User: How does a minibinder cover a patch where greasy side chains lie next to charged arginines? The target is an SGNH/GDSL hydrolase family protein from Actinomycetes.

Target sequence: MIRRAHDHGLQALGATILPFEGDSLGFYTPEREAARQALNRWIRTSGAYDGVVDFDAAVRDPQHPGRLLAAYDSGDGLHPNDAGMAAMAQAFPLKLLRR

Starting binder: DSSSAAYLLAEDSDGNLVAIPILDATVNDDGTLTARGETYKLTPAEKKAIEALKILVEAGIPFVLRMRIERDKNQ

Predicted starting complex, target first:
């Protein structure tokens, strides 16, 4: 619970959900991917957040948007590697990190 | 064994911010949401988002998300 965030202009930041097609735990189904895309669309467009960090766009394969880009995949189809984490860090707009 | 956490951030009738676990909330056919004896009005977009969120939380996919929703002012 992040009560203090609502008091400082860093309230609810919305972060998009990373893709997980091909994950080693077997989470992926087409229905779950459709749910992920619908939720990410809402996160990006709803206006519900003080700011949006589009992690999905930062690390997905543009040719296969349900998957992590291979260069960013730690090997389990789910967790980004160091390069993926750096790409996610670059997805933060500087104005969202500012007070 | 759930590693995902999704919460609705809402104002109750006293004006207090509360966090409602998504699985404790019911989306009604009329576009409202009921949780802990309170009713919240959802836009059509919010309804679709909450339905999608429940699918992902029920699957146990690891993520964290918070959504702010508005109390139903017709109460």

Expert: It has to shield nonpolar surface without stranding charges. Here the binder's helix lies along target Arg32, Ala35, Arg36, Leu39 and Trp42, its next loop reaches Ile17, Phe20, Phe27 and Leu78, and a strand runs past Ile43 and Tyr49. All structures and effects here come from comparing computed models, not from measurement.

User: Suppose the binder carries A49V+L56F. What happens to binding?

Expert: It is predicted to weaken. Binder Ala49 rests on target Trp42, and Leu56 on Arg32, Ala35 and Arg36. Both mutations add bulk that may crowd the helix, but the mutant has no reliable placement to confirm this.

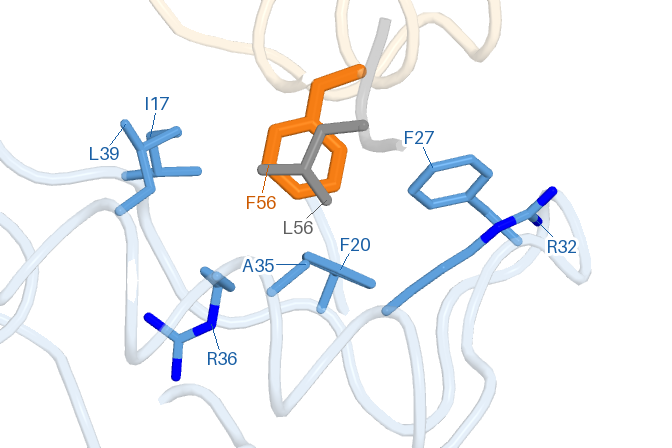
L56F near target Arg32, Ala35 and Arg36, with the old side chain gray, the new one orange and target residues blue. Only one of the repeated predictions is pictured each time, with dashes for its possible hydrogen bonds; the text goes by what most predictions agree on, which may be fewer bonds.

User: Does L53E+L56N+F63W make the binder less effective?

Expert: Yes, less effective in the model, with no trustworthy pose. Binder Leu53 covers target Leu39, and Phe63 covers Ile17. Making both leucines polar probably sacrifices nonpolar burial, while tryptophan needs extra room.

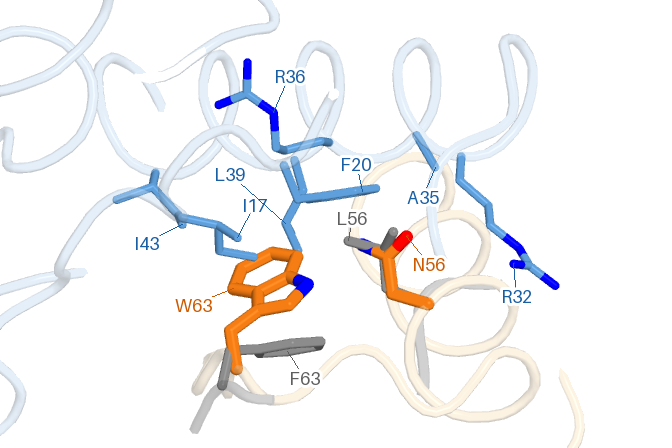
L56N and F63W, laid onto the earlier pose, near target Ile17, Arg32 and Leu39.

User: Is A49S+F63M a downgrade from the running best?

Expert: Yes, a predicted downgrade. Serine brings a hydroxyl to the position facing target Trp42, and methionine replaces the rigid ring on Ile17 with a flexible chain. Either could loosen packing, though the docking is too uncertain to tell.

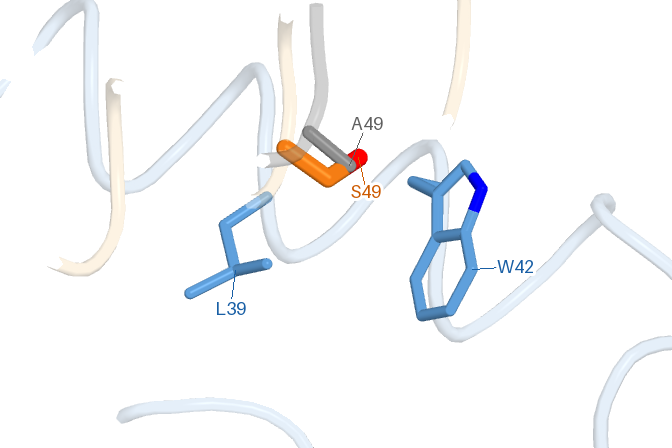
A49S beside target Leu39 and Trp42.

User: What would A49E+L56V+A59L do?

Expert: Binding would probably weaken, and no dependable pose emerges. A charge replaces the methyl against target Trp42, valine shortens the reach toward Arg36, and leucine enlarges binder Ala59 against Arg32. Their effects cannot be separated.

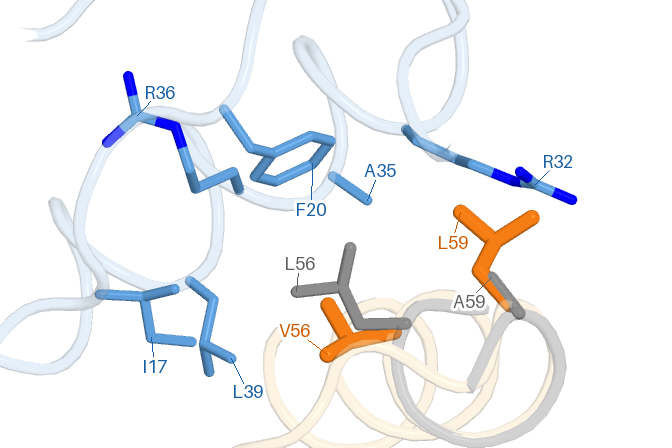
A59L and L56V, laid onto the earlier pose, near target Arg32, Ala35 and Arg36.

User: Is the binder less effective with E46F+A59I+M67L?

Expert: Yes, the prediction is poorer, with the placement unresolved. Binder Glu46 and Met67 both touch target Trp42, and Ala59 meets Arg32. All the replacements are hydrophobic, so greasiness alone seems insufficient; shape may matter too.

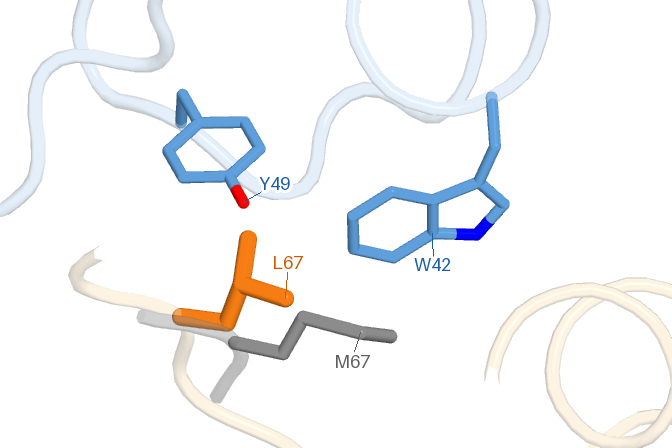
M67L, laid onto the earlier pose, beside target Trp42 and Tyr49.

User: Should E46N+I55E+M67A count as a downgrade?

Expert: Yes, a computed downgrade, again without a credible pose. Both shortened side chains had reached target Trp42. Glutamate at binder position 55 could pair with Arg32, but it gives up isoleucine's packing there and on Ala35, and target Glu31 may repel it.

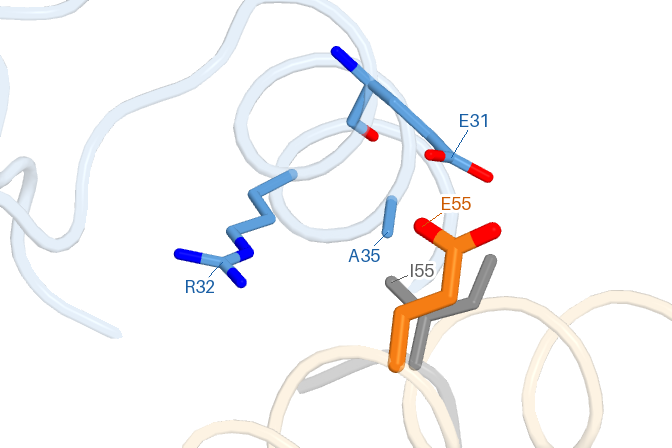
I55E, laid onto the earlier pose, near target Glu31, Arg32 and Ala35.

User: Suppose we introduce L17V+R68H. How does binding respond?

Expert: Probably with little change. Binder Leu17 only grazes target His6, valine loses that touch, and neither residue at position 68 holds a lasting contact. Binder Glu46 also leaves Trp42, apparently at little cost. The starting design remains the running best.

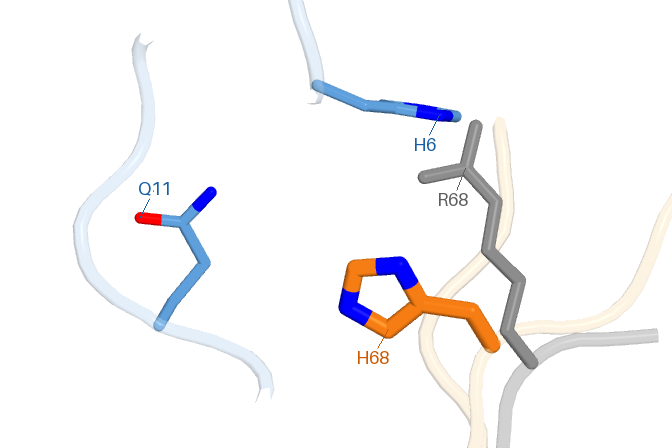
R68H with target His6 and Gln11.

User: Does A52W+L53K+A59Y reduce the binder's effectiveness?

Expert: Yes, it is expected to, and the mutant finds no convincing position. Binder Ala52 and Ala59 sit against target Ala35 and Arg32, where large rings could prop the helices apart. Lysine also puts a charge where leucine covered Leu39.

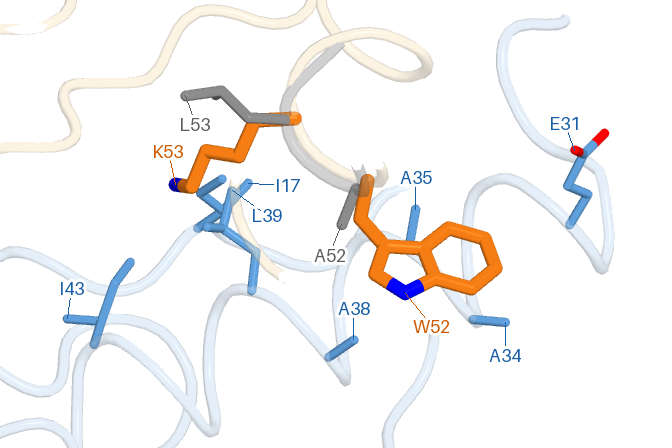
A52W and L53K, laid onto the earlier pose, near target Ala35, Ala38 and Leu39.

User: Would E11L+K41R+L65F be a step down?

Expert: No, a predicted upgrade, and it becomes the running best. Binder Leu65 touches target Leu39 and Ile43; Phe65 keeps both and adds Trp42, while binder Glu46 loses its contact with that tryptophan. Positions 11 and 41 make no sustained target contact before or after. A broader ring filling a nonpolar hollow is a plausible cause, but the mutations arrive together and all carry forward.

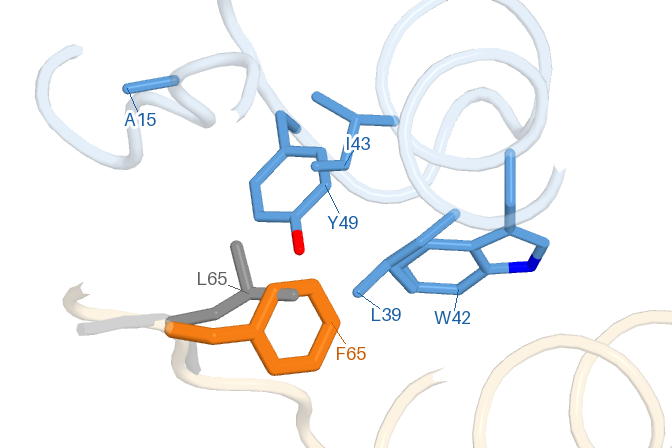
L65F among target Leu39, Trp42, Ile43 and Tyr49.

User: What if that design receives L56Y+F65L+M67F?

Expert: Binding would likely weaken sharply, with no reliable pose. Position 65 gives up its ring on target Trp42, while larger rings replace binder Leu56 against Arg32 and Ala35, and Met67 against Trp42. Lost packing and crowding may both contribute.

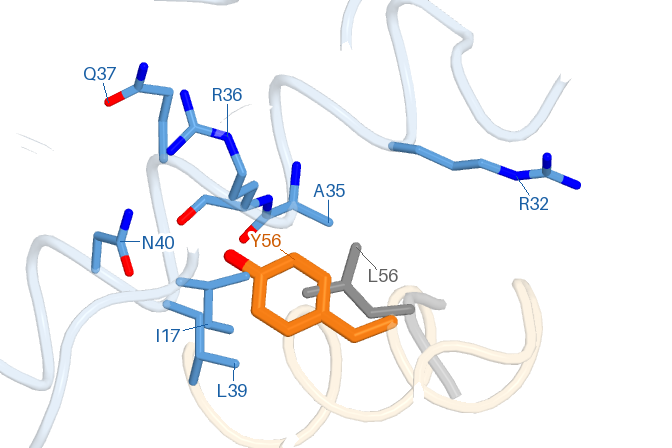
L56Y, laid onto the earlier pose, near target Arg32, Ala35 and Arg36.

User: Does A5S+L9E leave the binder less effective?

Expert: No, far more effective by prediction, and this mutant becomes the running best. Both positions lie in the binder's first strand, and neither holds a steady target contact before or after, so their contacts do not explain the gain. An indirect effect on the binder's fold is possible.

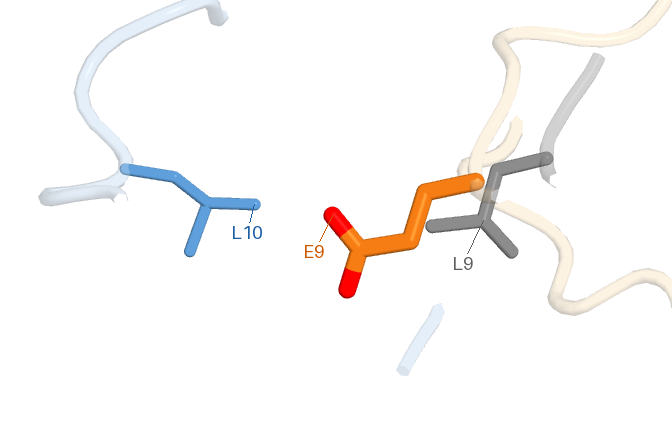
L9E with target Leu10.

User: Is A49S+I61P+M67A a downgrade from there?

Expert: Yes, a large one in the model. Binder Ser49 and Ala67 still touch target Trp42, and Ile50 joins them. Pro61 keeps isoleucine's contacts with Phe20 and Phe27 but trades Arg32 for Leu78. Binder Lys48 also ends up near target Arg41. That repulsion, or thinner coverage of Trp42, could account for the loss.

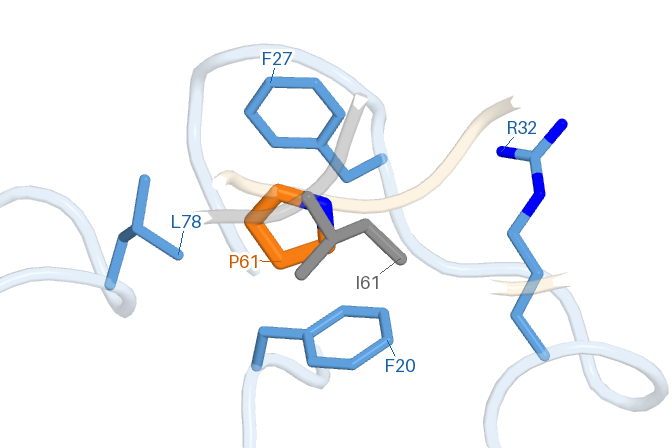
I61P near target Phe20, Phe27, Arg32 and Leu78.

User: Suppose G15W+I55Q+P62I goes in. What happens?

Expert: Binding would probably fall steeply. Binder Ile55 packs against target Glu31, Arg32 and Ala35, which glutamine merely brushes. Ile62 loses proline's hold on Phe27 and Leu78, and Trp15 loses glycine's faint touch on Arg4. The binder shifts and Leu56 leaves Arg36, suggesting that the helix and loop support each other.

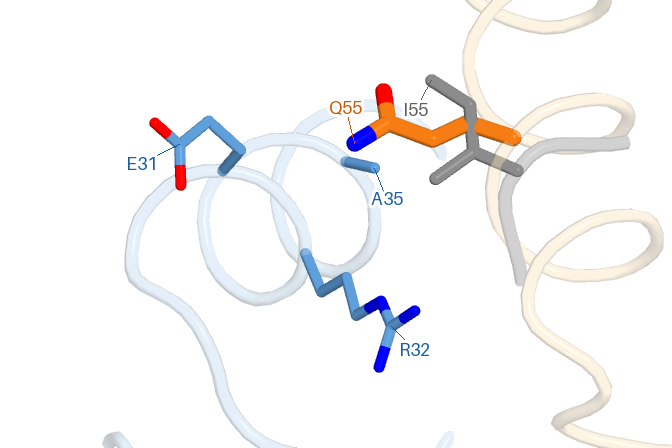
I55Q beside target Glu31, Arg32 and Ala35.

User: Is binding less effective with G15E+F65I+R68A?

Expert: Yes, much less, as modelled. Binder Ile65 keeps target Leu39 and Ile43 but misses Trp42, as leucine did, which fits a role for the ring's reach. Glu15 loses the light contact with Arg4, and Ala68 meets Ile2 where arginine grazed His8, so the cost may be shared.

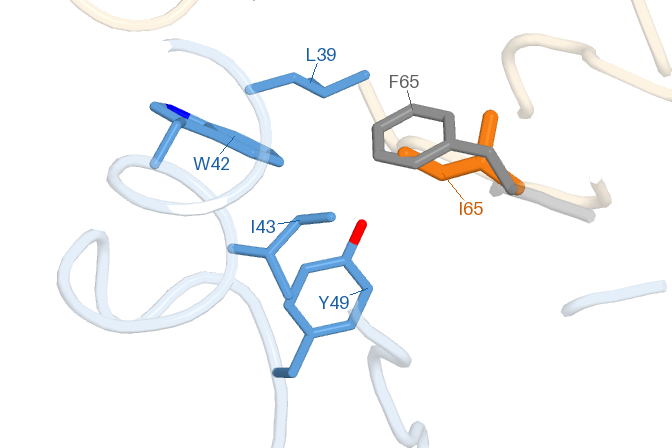
F65I among target Leu39, Trp42, Ile43 and Tyr49.

User: Should we regard F63P+F65Y as a downgrade?

Expert: Yes, a large predicted downgrade, with no dependable placement. Proline removes the ring covering target Ile17 and constrains the binder's loop, while tyrosine brings a hydroxyl to the nonpolar patch around Leu39, Trp42 and Ile43. Either might be responsible.

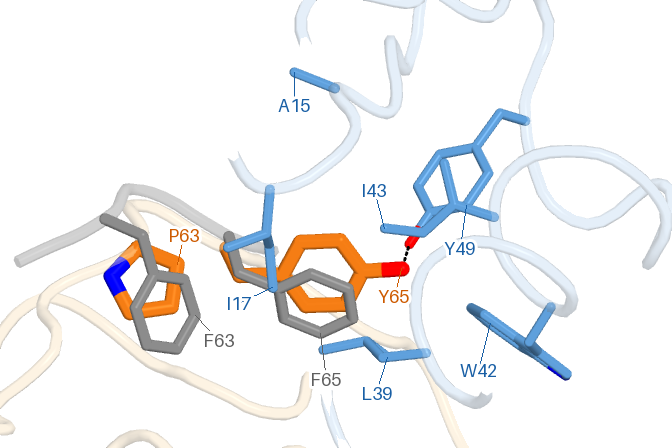
F65Y and F63P near target Ile17, Leu39, Trp42 and Ile43.

User: How would binding change with L17D+F65Y+R66M?

Expert: It would likely weaken greatly. Binder Asp17 forms a salt bridge with target Arg4, where leucine had no stable contact. Tyr65 keeps Leu39 and Ile43 and hydrogen-bonds to Tyr49, but loses Trp42. Met66 touches target Met1 and lacks Arg66's backbone hydrogen bond to Tyr49, while binder Ile55 loses Glu31. The new polar contacts apparently fail to repay these losses.

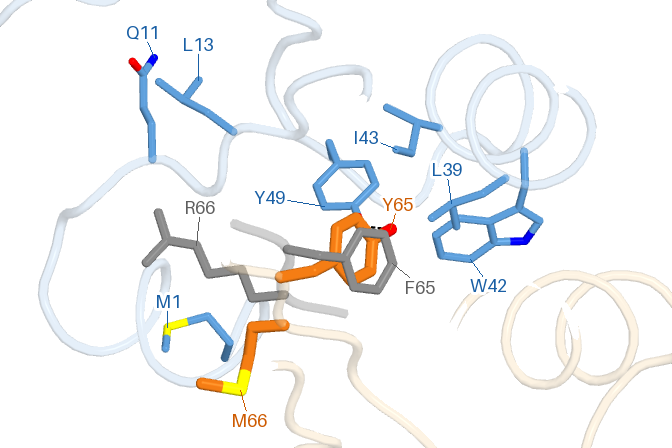
F65Y and R66M near target Met1, Trp42, Ile43 and Tyr49.

User: Which design is best overall?

Expert: The one carrying A5S+L9E+E11L+K41R+L65F. It is predicted to bind far better than the start, with a confidently modelled interface.

Final binder: DSSSSAYLEALDSDGNLVAIPILDATVNDDGTLTARGETYRLTPAEKKAIEALKILVEAGIPFVFRMRIERDKNQ

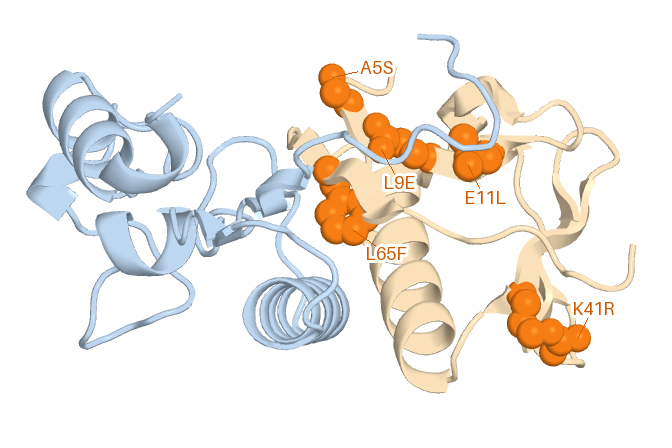
The final complex, with the target pale blue, the binder pale orange and side chains that differ from the start as orange spheres.

User: So what does this target want from a binder?

Expert: The predictions favor a closely fitted, largely nonpolar face. On the binder's helix, that means small alanines at 49, 52 and 59 against target Trp42, Ala35 and Arg32, with aliphatic Leu53 on Leu39, and Ile55 and Leu56 around Arg32 and Ala35. In the loop, binder Ile61, Pro62 and Phe63 cover target Phe20, Phe27, Leu78 and Ile17. On the strand, binder Phe65 spans Leu39, Trp42 and Ile43, flexible Met67 adds to Trp42, and Arg66 keeps a backbone hydrogen bond to Tyr49. Away from the interface, the models favor Ser5 together with Glu9, for unclear reasons.

They disfavor enlarging the helix's alanines, making its packing residues polar, placing rings at 56, and trading Trp42 coverage for peripheral polar contacts. Because every mutant combines mutations, each single-position preference remains an inference.